This site on the DUF559 domain-containing protein from Mycobacterium poses a mixed chemical problem. Prolines, leucines and aromatic rings lie beside polar side chains and the backbone of strands and loops. A binder has to cover the greasy parts without leaving buried polar groups short of partners.

Target sequence: MTTLARTAFDLARQLAIREAVARLDALKRATPFSIEDVLLIARQHPGARGLRQLRAVLARVDPGAASPKETWLRLLLVDAGFPAPQTQIPVVANYRTVALLDMGWPLFRVAVEYDGDQHRTSRRQYVRDMRRLQELEELGWIIIRVIGEDRPEDIVRKTREALQRRGYRDTYTTHATGRGA

Starting binder, a helical miniprotein of 74 residues: MSPKLFQDANDIFIKLVKDNHNPEAIENFGDNEEFKEVLAKMSPADRERVLRQFRGYARYFREHPEALEDLAKR

Backbone model:
Amino acid sequence: MTTLARTAFDLARQLAIREAVARLDALKRATPFSIEDVLLIARQHPGARGLRQLRAVLARVDPGAASPKETWLRLLLVDAGFPAPQTQIPVVANYRTVALLDMGWPLFRVAVEYDGDQHRTSRRQYVRDMRRLQELEELGWIIIRVIGEDRPEDIVRKTREALQRRGYRDTYTTHATGRGA
Amino acid sequence: MSPKLFQDANDIFIKLVKDNHNPEAIENFGDNEEFKEVLAKMSPADRERVLRQFRGYARYFREHPEALEDLAKR
Repeated sequence: MTTLARTAFDLARQLAIREAVARLDALKRATPFSIEDVLLIARQHPGARGLRQLRAVLARVDPGAASPKETWLRLLLVDAGFPAPQTQIPVVANYRTVALLDMGWPLFRVAVEYDGDQHRTSRRQYVRDMRRLQELEELGWIIIRVIGEDRPEDIVRKTREALQRRGYRDTYTTHATGRGA
Repeated sequence: MSPKLFQDANDIFIKLVKDNHNPEAIENFGDNEEFKEVLAKMSPADRERVLRQFRGYARYFREHPEALEDLAKR
């Protein structure tokens, strides 16, 4: 058992779920720990408080989230009922990596990007970003860009619409054209 | 991170989805020999990332088997 696994065990039981996931994402990204080791500690403490939450937190940890904002966005998508998105997705064309996408679903070629602070973006960086997005579109990707001002329900709606264009189904939308039942 | 290995894993999973009509086959994706070979070449961290995603898809198809049937026709 590592000290990191014990720390993850304690944090996952003690913090609110969203905060616990963000902390464990950051911890695991910085210094990898084994989810299995944390589960082993849980088995050794069957009466410990918060074990249900621990399992929920561990199921949601993904060290590919590069910031708490990416963790928040990923959890929003998971809590909306989408399949867990993959993080840090390389898009490869012509033997080079075109982009490293924040999160998304390669099965559907839909990605969701948290658009960070652009106040310091140079014109040259802006042009490179536009060319990257154009290349991704030409490769068949739908890219949903999210900023801090976006409302959660709008993010979820845009994501569902993009996924549905690519064959995603859920029970409420399988027989509908975007209207409630 | 190896972009090629990651793309190979995704391609194998997409083929599994298109070739199968029942969620149990998708849920047992880890038994697929092609997956095992690709995953064995990955670092433990990359392997965990890939497995987490594919378990999410497997859960999705378990809960929504109609989507699996539709995608298998594509």

All structures and binding changes described here were predicted by computer, and none was measured in the lab. Each step made one replacement in the working design, the best binder found up to that point.

## Step 1: E48V

The binder's E48, in helix 4, formed a salt bridge with the target's K28. With valine there, the binder was predicted to bind more weakly. V48 made no lasting contact, probably because a short, uncharged side chain could neither reach nor attract the lysine.

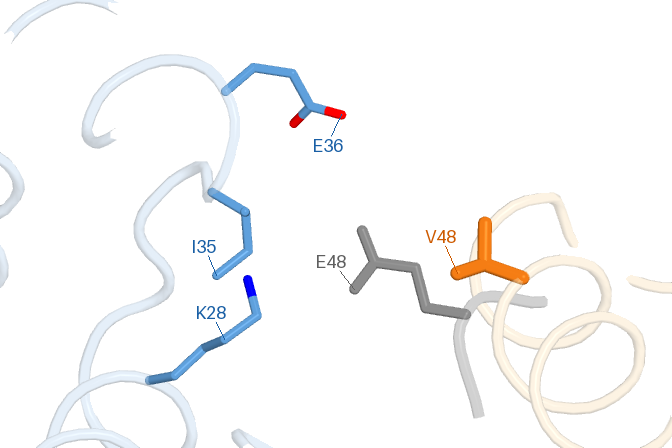
E48V near target K28, I35 and E36, with the old side chain in gray, the new one in orange and target residues in blue. Only one of the repeated predictions is pictured each time, with dashes for its possible hydrogen bonds; the description keeps to bonds found in a majority of the models.

## Step 2: H64N

In the loop after helix 4, binder H64 lay against target D170 and T171 and hydrogen-bonded to the T171 backbone. Asparagine improved predicted binding, and H64N entered the working design. N64 merely rested on T171, so the contacts did not explain the gain.

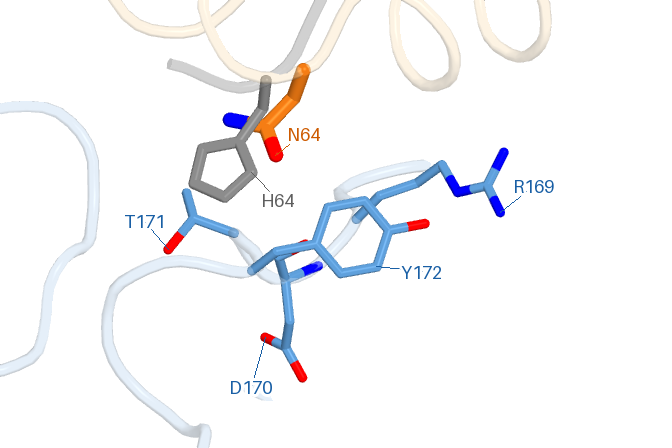
H64N with target R169, D170, T171 and Y172.

## Step 3: P3I

Near the start of helix 1, binder P3 sat on target P90. Replacing it with isoleucine reduced predicted binding. I3 still touched P90 and also reached target T97, so added contact was not enough. Proline's rigidity may have helped define the start of the helix.

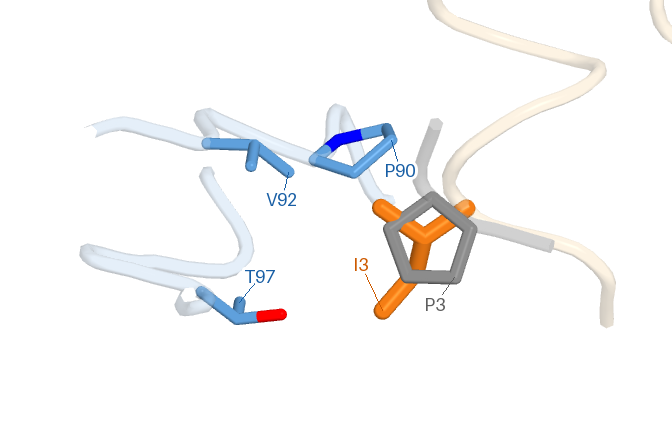
P3I with target P90, V92 and T97.

## Step 4: R49L

Binder R49, in helix 4, hydrogen-bonded to the backbone of target T87. Leucine was predicted to be severely damaging. L49 only grazed target D62 and T87, and new contacts elsewhere, including a restored bridge from binder E48 to target K28, did not compensate. This polar patch probably suited a long hydrogen-bond donor better than a hydrocarbon.

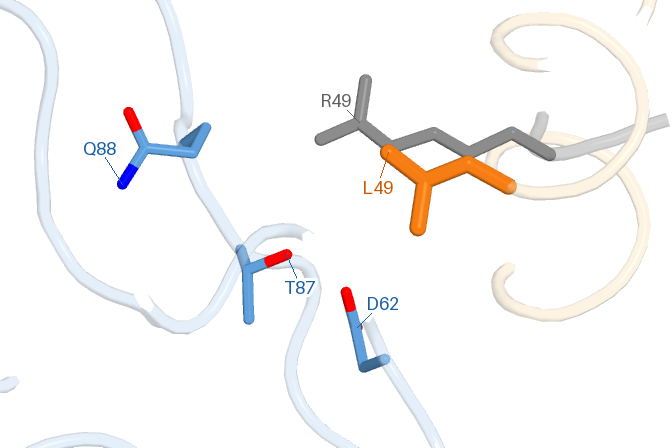
R49L with target D62, T87 and Q88.

## Step 5: Q7L

Q7, in the binder's helix 1, lay on target V92 and hydrogen-bonded to its backbone. The leucine variant was predicted to bind more weakly. L7 kept the packing but could not make the bond, which suggests that the glutamine's amide was useful even beside a greasy residue.

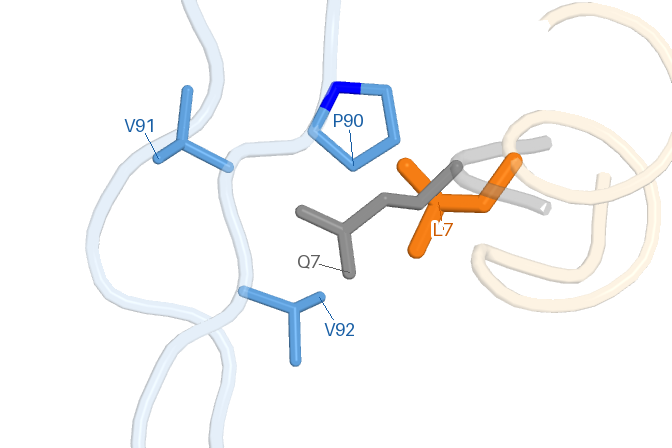
Q7L with target P90, V91 and V92.

## Step 6: R74N

The binder's last residue, R74, only brushed target R165, R166 and G167. Predicted binding was essentially unchanged with asparagine, and the replacement was not kept. N74 had no persistent contact, but there had apparently been little to lose.

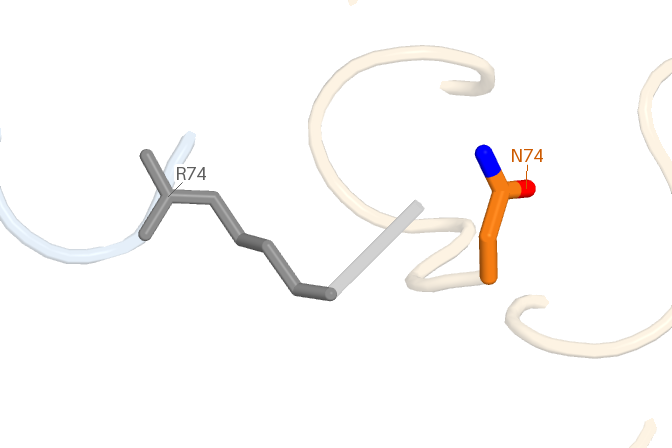
R74N, with the old binder laid onto the new pose and no target residue near enough to draw.

## Step 7: Y60M

Binder Y60, in helix 4, lay against target P83 and Y168 and hydrogen-bonded to the R169 backbone. Methionine was predicted to be advantageous, and Y60M joined H64N in the working design.

M60 settled against target F108 and Y168, where a flexible, nonpolar chain may have fitted better than a rigid ring. Elsewhere, binder R52 and Q53 engaged target A84, and Q53 reached target W105, while binder Q7 and R49 lost their backbone hydrogen bonds. The gain may therefore have reflected a wider adjustment.

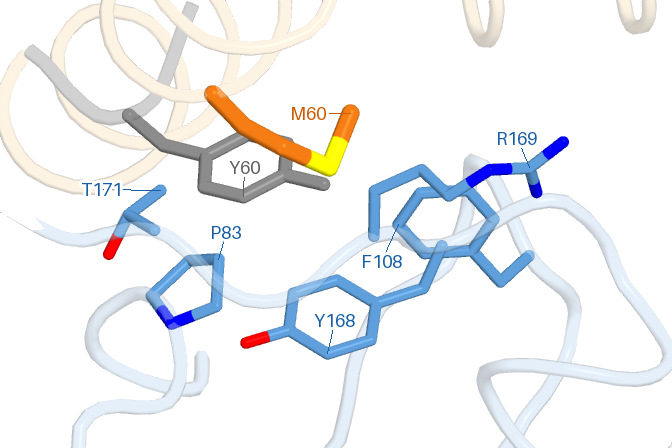
Y60M with target P83, F108, Y168 and R169.

## Step 8: R74N

In the new working design, binder R74 lay against target R166 and hydrogen-bonded to its backbone. This time asparagine reduced predicted binding. N74 again found no steady partner, but the arginine had now held a real contact, which probably explains the difference from step 6. A replacement's effect can depend on the rest of the design.

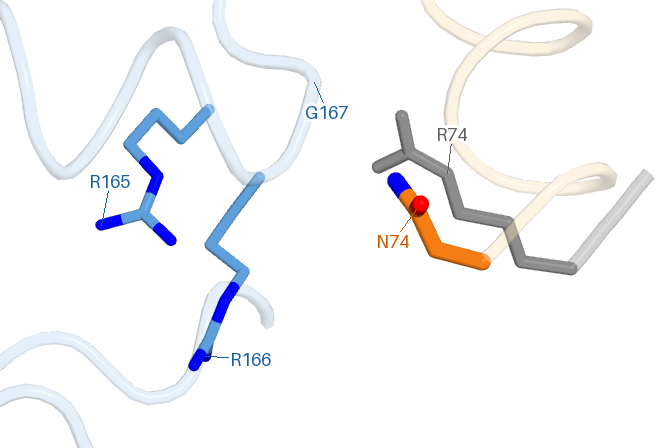
R74N with target R165, R166 and G167.

## Step 9: L71I

Binder L71, in helix 5, rested on target F108. Its isomer isoleucine was predicted to be damaging. I71 still touched F108, although binder Q53 lost contact with target W105. Isoleucine branches closer to the backbone, which may have disturbed the helix or the fit.

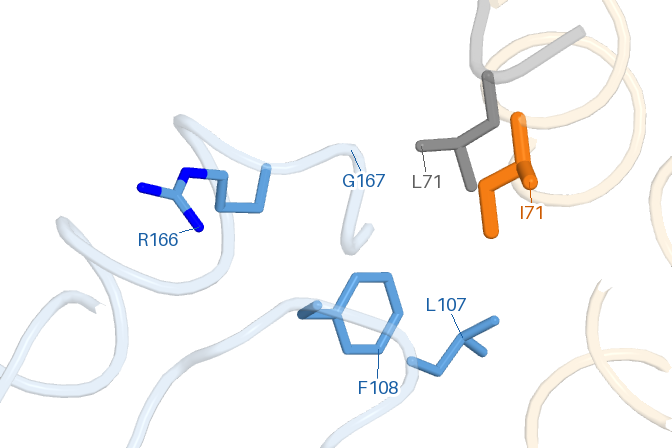
L71I with target L107, F108, R166 and G167.

## Step 10: M60H

Binder M60 was nestled against target F108 and Y168. With histidine, the design was predicted to bind far more weakly. The binder shifted, and H60 left F108 to lie against target F82, P83 and Y168, hydrogen-bonding to the last. Binder R52 and Q53 lost their hold on target A84. A polar ring seemed poorly suited to this nonpolar patch, even with a hydrogen bond.

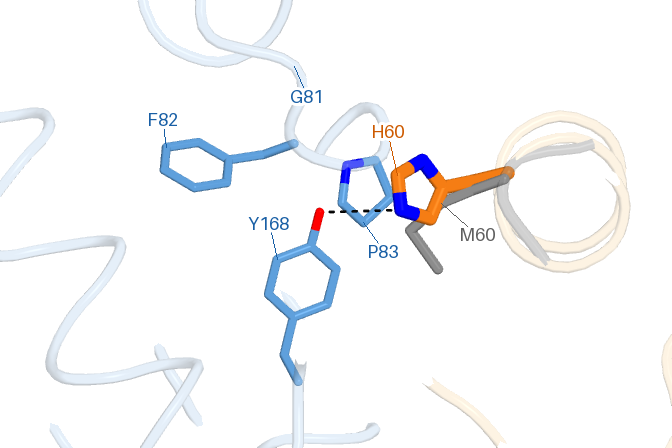
M60H with target F82, P83 and Y168, the old binder laid onto the new pose.

## Step 11: I14T

I14, in the binder's helix 1, covered target L107. Predicted binding fell with threonine. T14 still touched L107, but its smaller, partly polar side chain probably covered the leucine less well. Binder F6 and Q53 also lost some contacts.

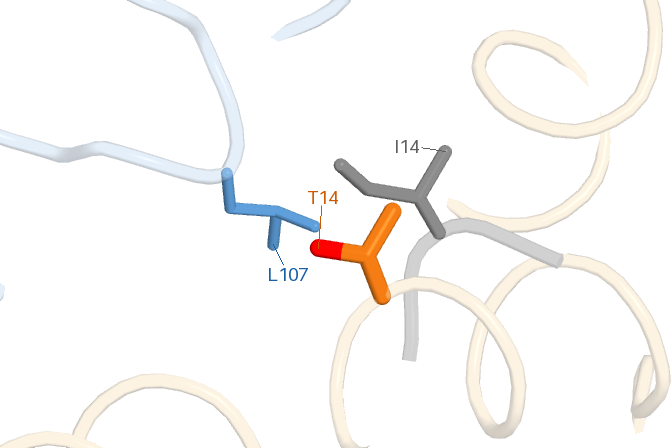
I14T with target L107.

## Step 12: Q53Y

From helix 4, binder Q53 hydrogen-bonded to target Q86 and to the backbone of A84 and G104, while lying against Q86 and W105. Tyrosine was predicted to be highly damaging. The variant could not be placed reliably on the target, so its contacts were unknown. A bulky ring presumably could not stand in for an amide that both donates and accepts hydrogen bonds.

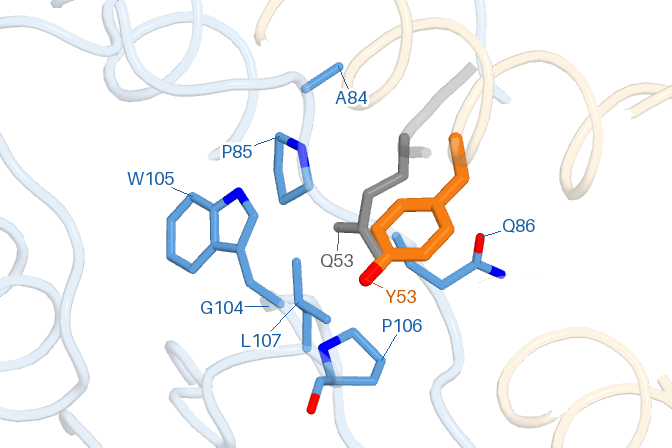
Q53Y with target A84, Q86, G104 and W105.

## Step 13: Y57R

A turn further along, binder Y57 sat among target P83, W105, L107 and F108. Arginine sharply reduced predicted binding. Again no trustworthy complex emerged. The likely cause was the loss of a broad aromatic face, together with the cost of putting a charge among nonpolar groups.

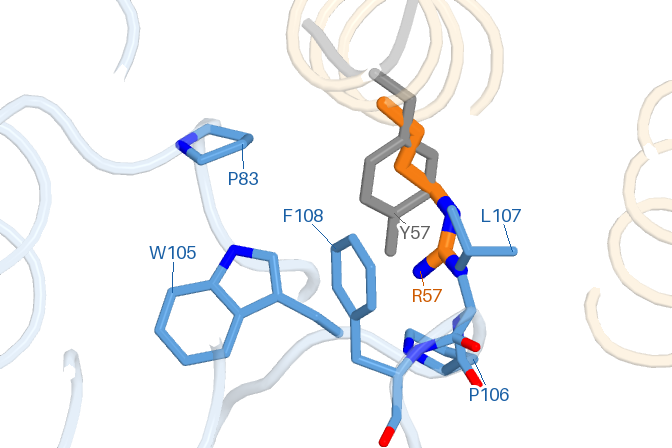
Y57R with target P83, W105, L107 and F108, the variant laid onto the earlier design's pose.

## Step 14: F6H

Binder F6, in helix 1, touched target Q86, I89, P90 and P106. Histidine was predicted to be tolerated, but brought no clear gain and was not kept. H6 lay against Q86 and hydrogen-bonded to it, while binder Q53 lost its own bond to Q86. The even trade suggested that the phenyl ring was dispensable.

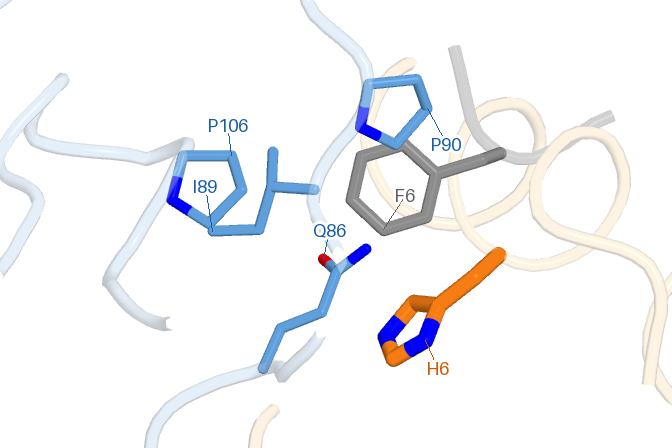
F6H with target Q86, I89, P90 and P106.

## Step 15: F6I

Isoleucine was then put in place of the same binder F6, with its contacts to target Q86, I89, P90 and P106. This variant was predicted to bind much more tightly, and F6I was added to the working design.

I6 itself packed only against P90. However, binder M1 now reached target Q88 and L100, and binder Q7 regained its bond to the V92 backbone, although helix 4 lost some packing. A compact, nonpolar side chain may have let helix 1 settle better than either ring had.

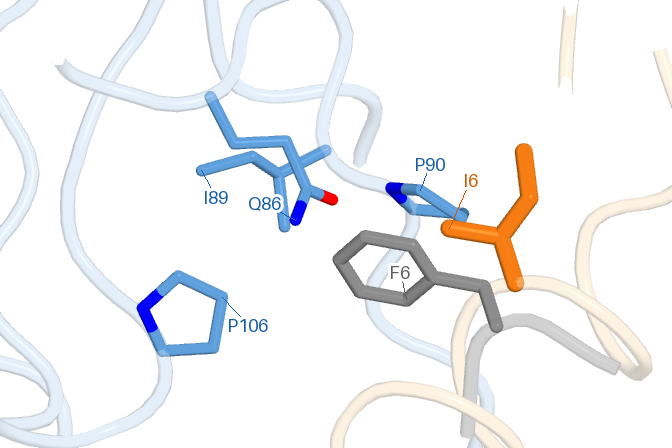
F6I with target Q86, I89, P90 and P106.

## Step 16: M60H

Binder M60 now touched target P83, F108 and Y168. Histidine was predicted to be damaging here too, though less so than in step 10. H60 kept P83 and Y168 but again missed F108, supporting the idea that methionine's reach to that ring mattered.

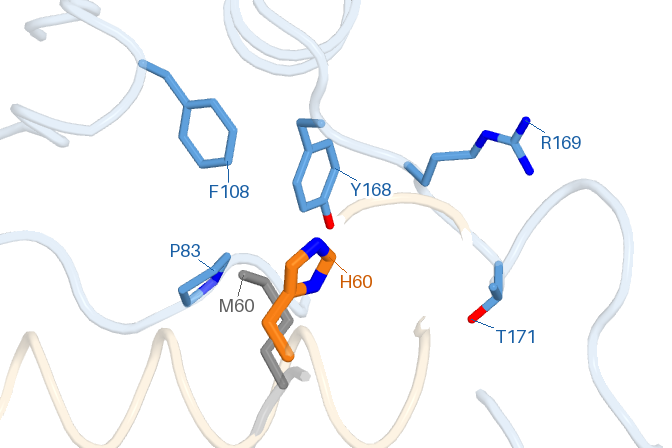
M60H with target P83, F108 and Y168.

## Step 17: K4N

K4, in the binder's helix 1, only skimmed target V92. Asparagine left predicted binding about the same and was not adopted. N4 was just as distant a neighbour, as expected for a position at the rim of the interface.

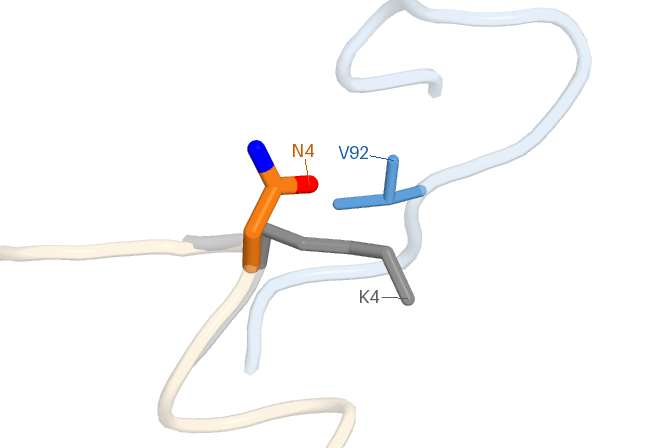
K4N with target V92.

## Step 18: R49K

Binder R49 by now rested on target Q86. Lysine was predicted to be tolerated, and the working design kept its arginine. K49 stayed on Q86 and hydrogen-bonded to the backbone of target T87 and Q88. Unlike the leucine tried on an earlier design, it preserved length, charge and a hydrogen-bond donor, which probably made it an adequate substitute.

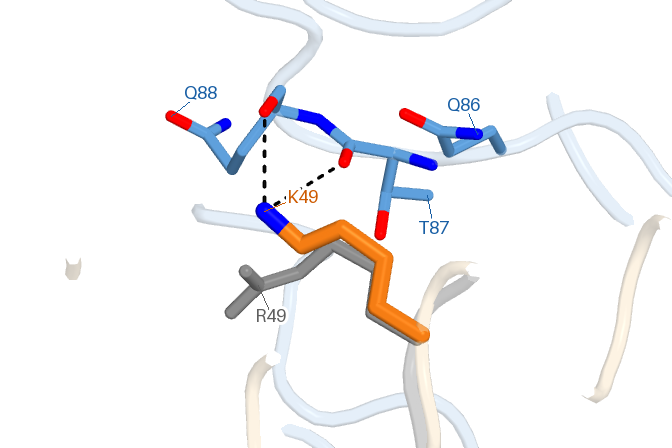
R49K with target Q86, T87 and Q88.

## The final design

The best design overall carried F6I, Y60M and H64N. It was predicted to bind much more tightly than the starting binder, and its interface was modelled with confidence.

Final sequence: MSPKLIQDANDIFIKLVKDNHNPEAIENFGDNEEFKEVLAKMSPADRERVLRQFRGYARMFRENPEALEDLAKR

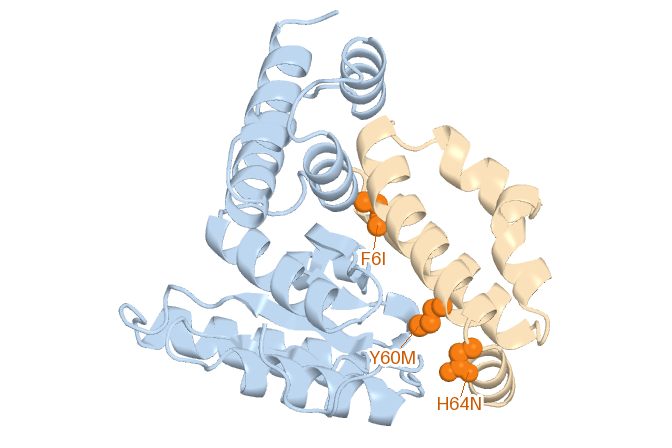
The final complex, with the target in pale blue, the binder in pale orange and the side chains that differ from the start as orange spheres.

## What this target wants

The predictions favor an interface centred on binder positions 53 and 57. Glutamine at 53 serves target Q86 and the backbone of A84 and G104, while tyrosine at 57 covers target P83, W105 and L107. Around them, they favor nonpolar side chains of particular shapes: methionine at 60 and leucine at 71 against target F108, and isoleucine at 14 against target L107. In helix 1, proline at 3 and a compact isoleucine at 6 suit target P90.

At the polar margins, the predictions favor glutamine at binder position 7, arginine or lysine at 49, asparagine at 64, and arginine at 74 when it can reach the target's backbone. Glutamate at 48 did better than valine, although its salt bridge came and went. Position 4 appears permissive.

The predictions argue against a bulky ring at 53, a charge at 57, polar residues such as threonine at 14 or histidine at 60, and leucine at 7 or 49. They also discourage judging a replacement by its own contacts alone, since the largest predicted gain came from a residue that touched less of the target than the one it replaced.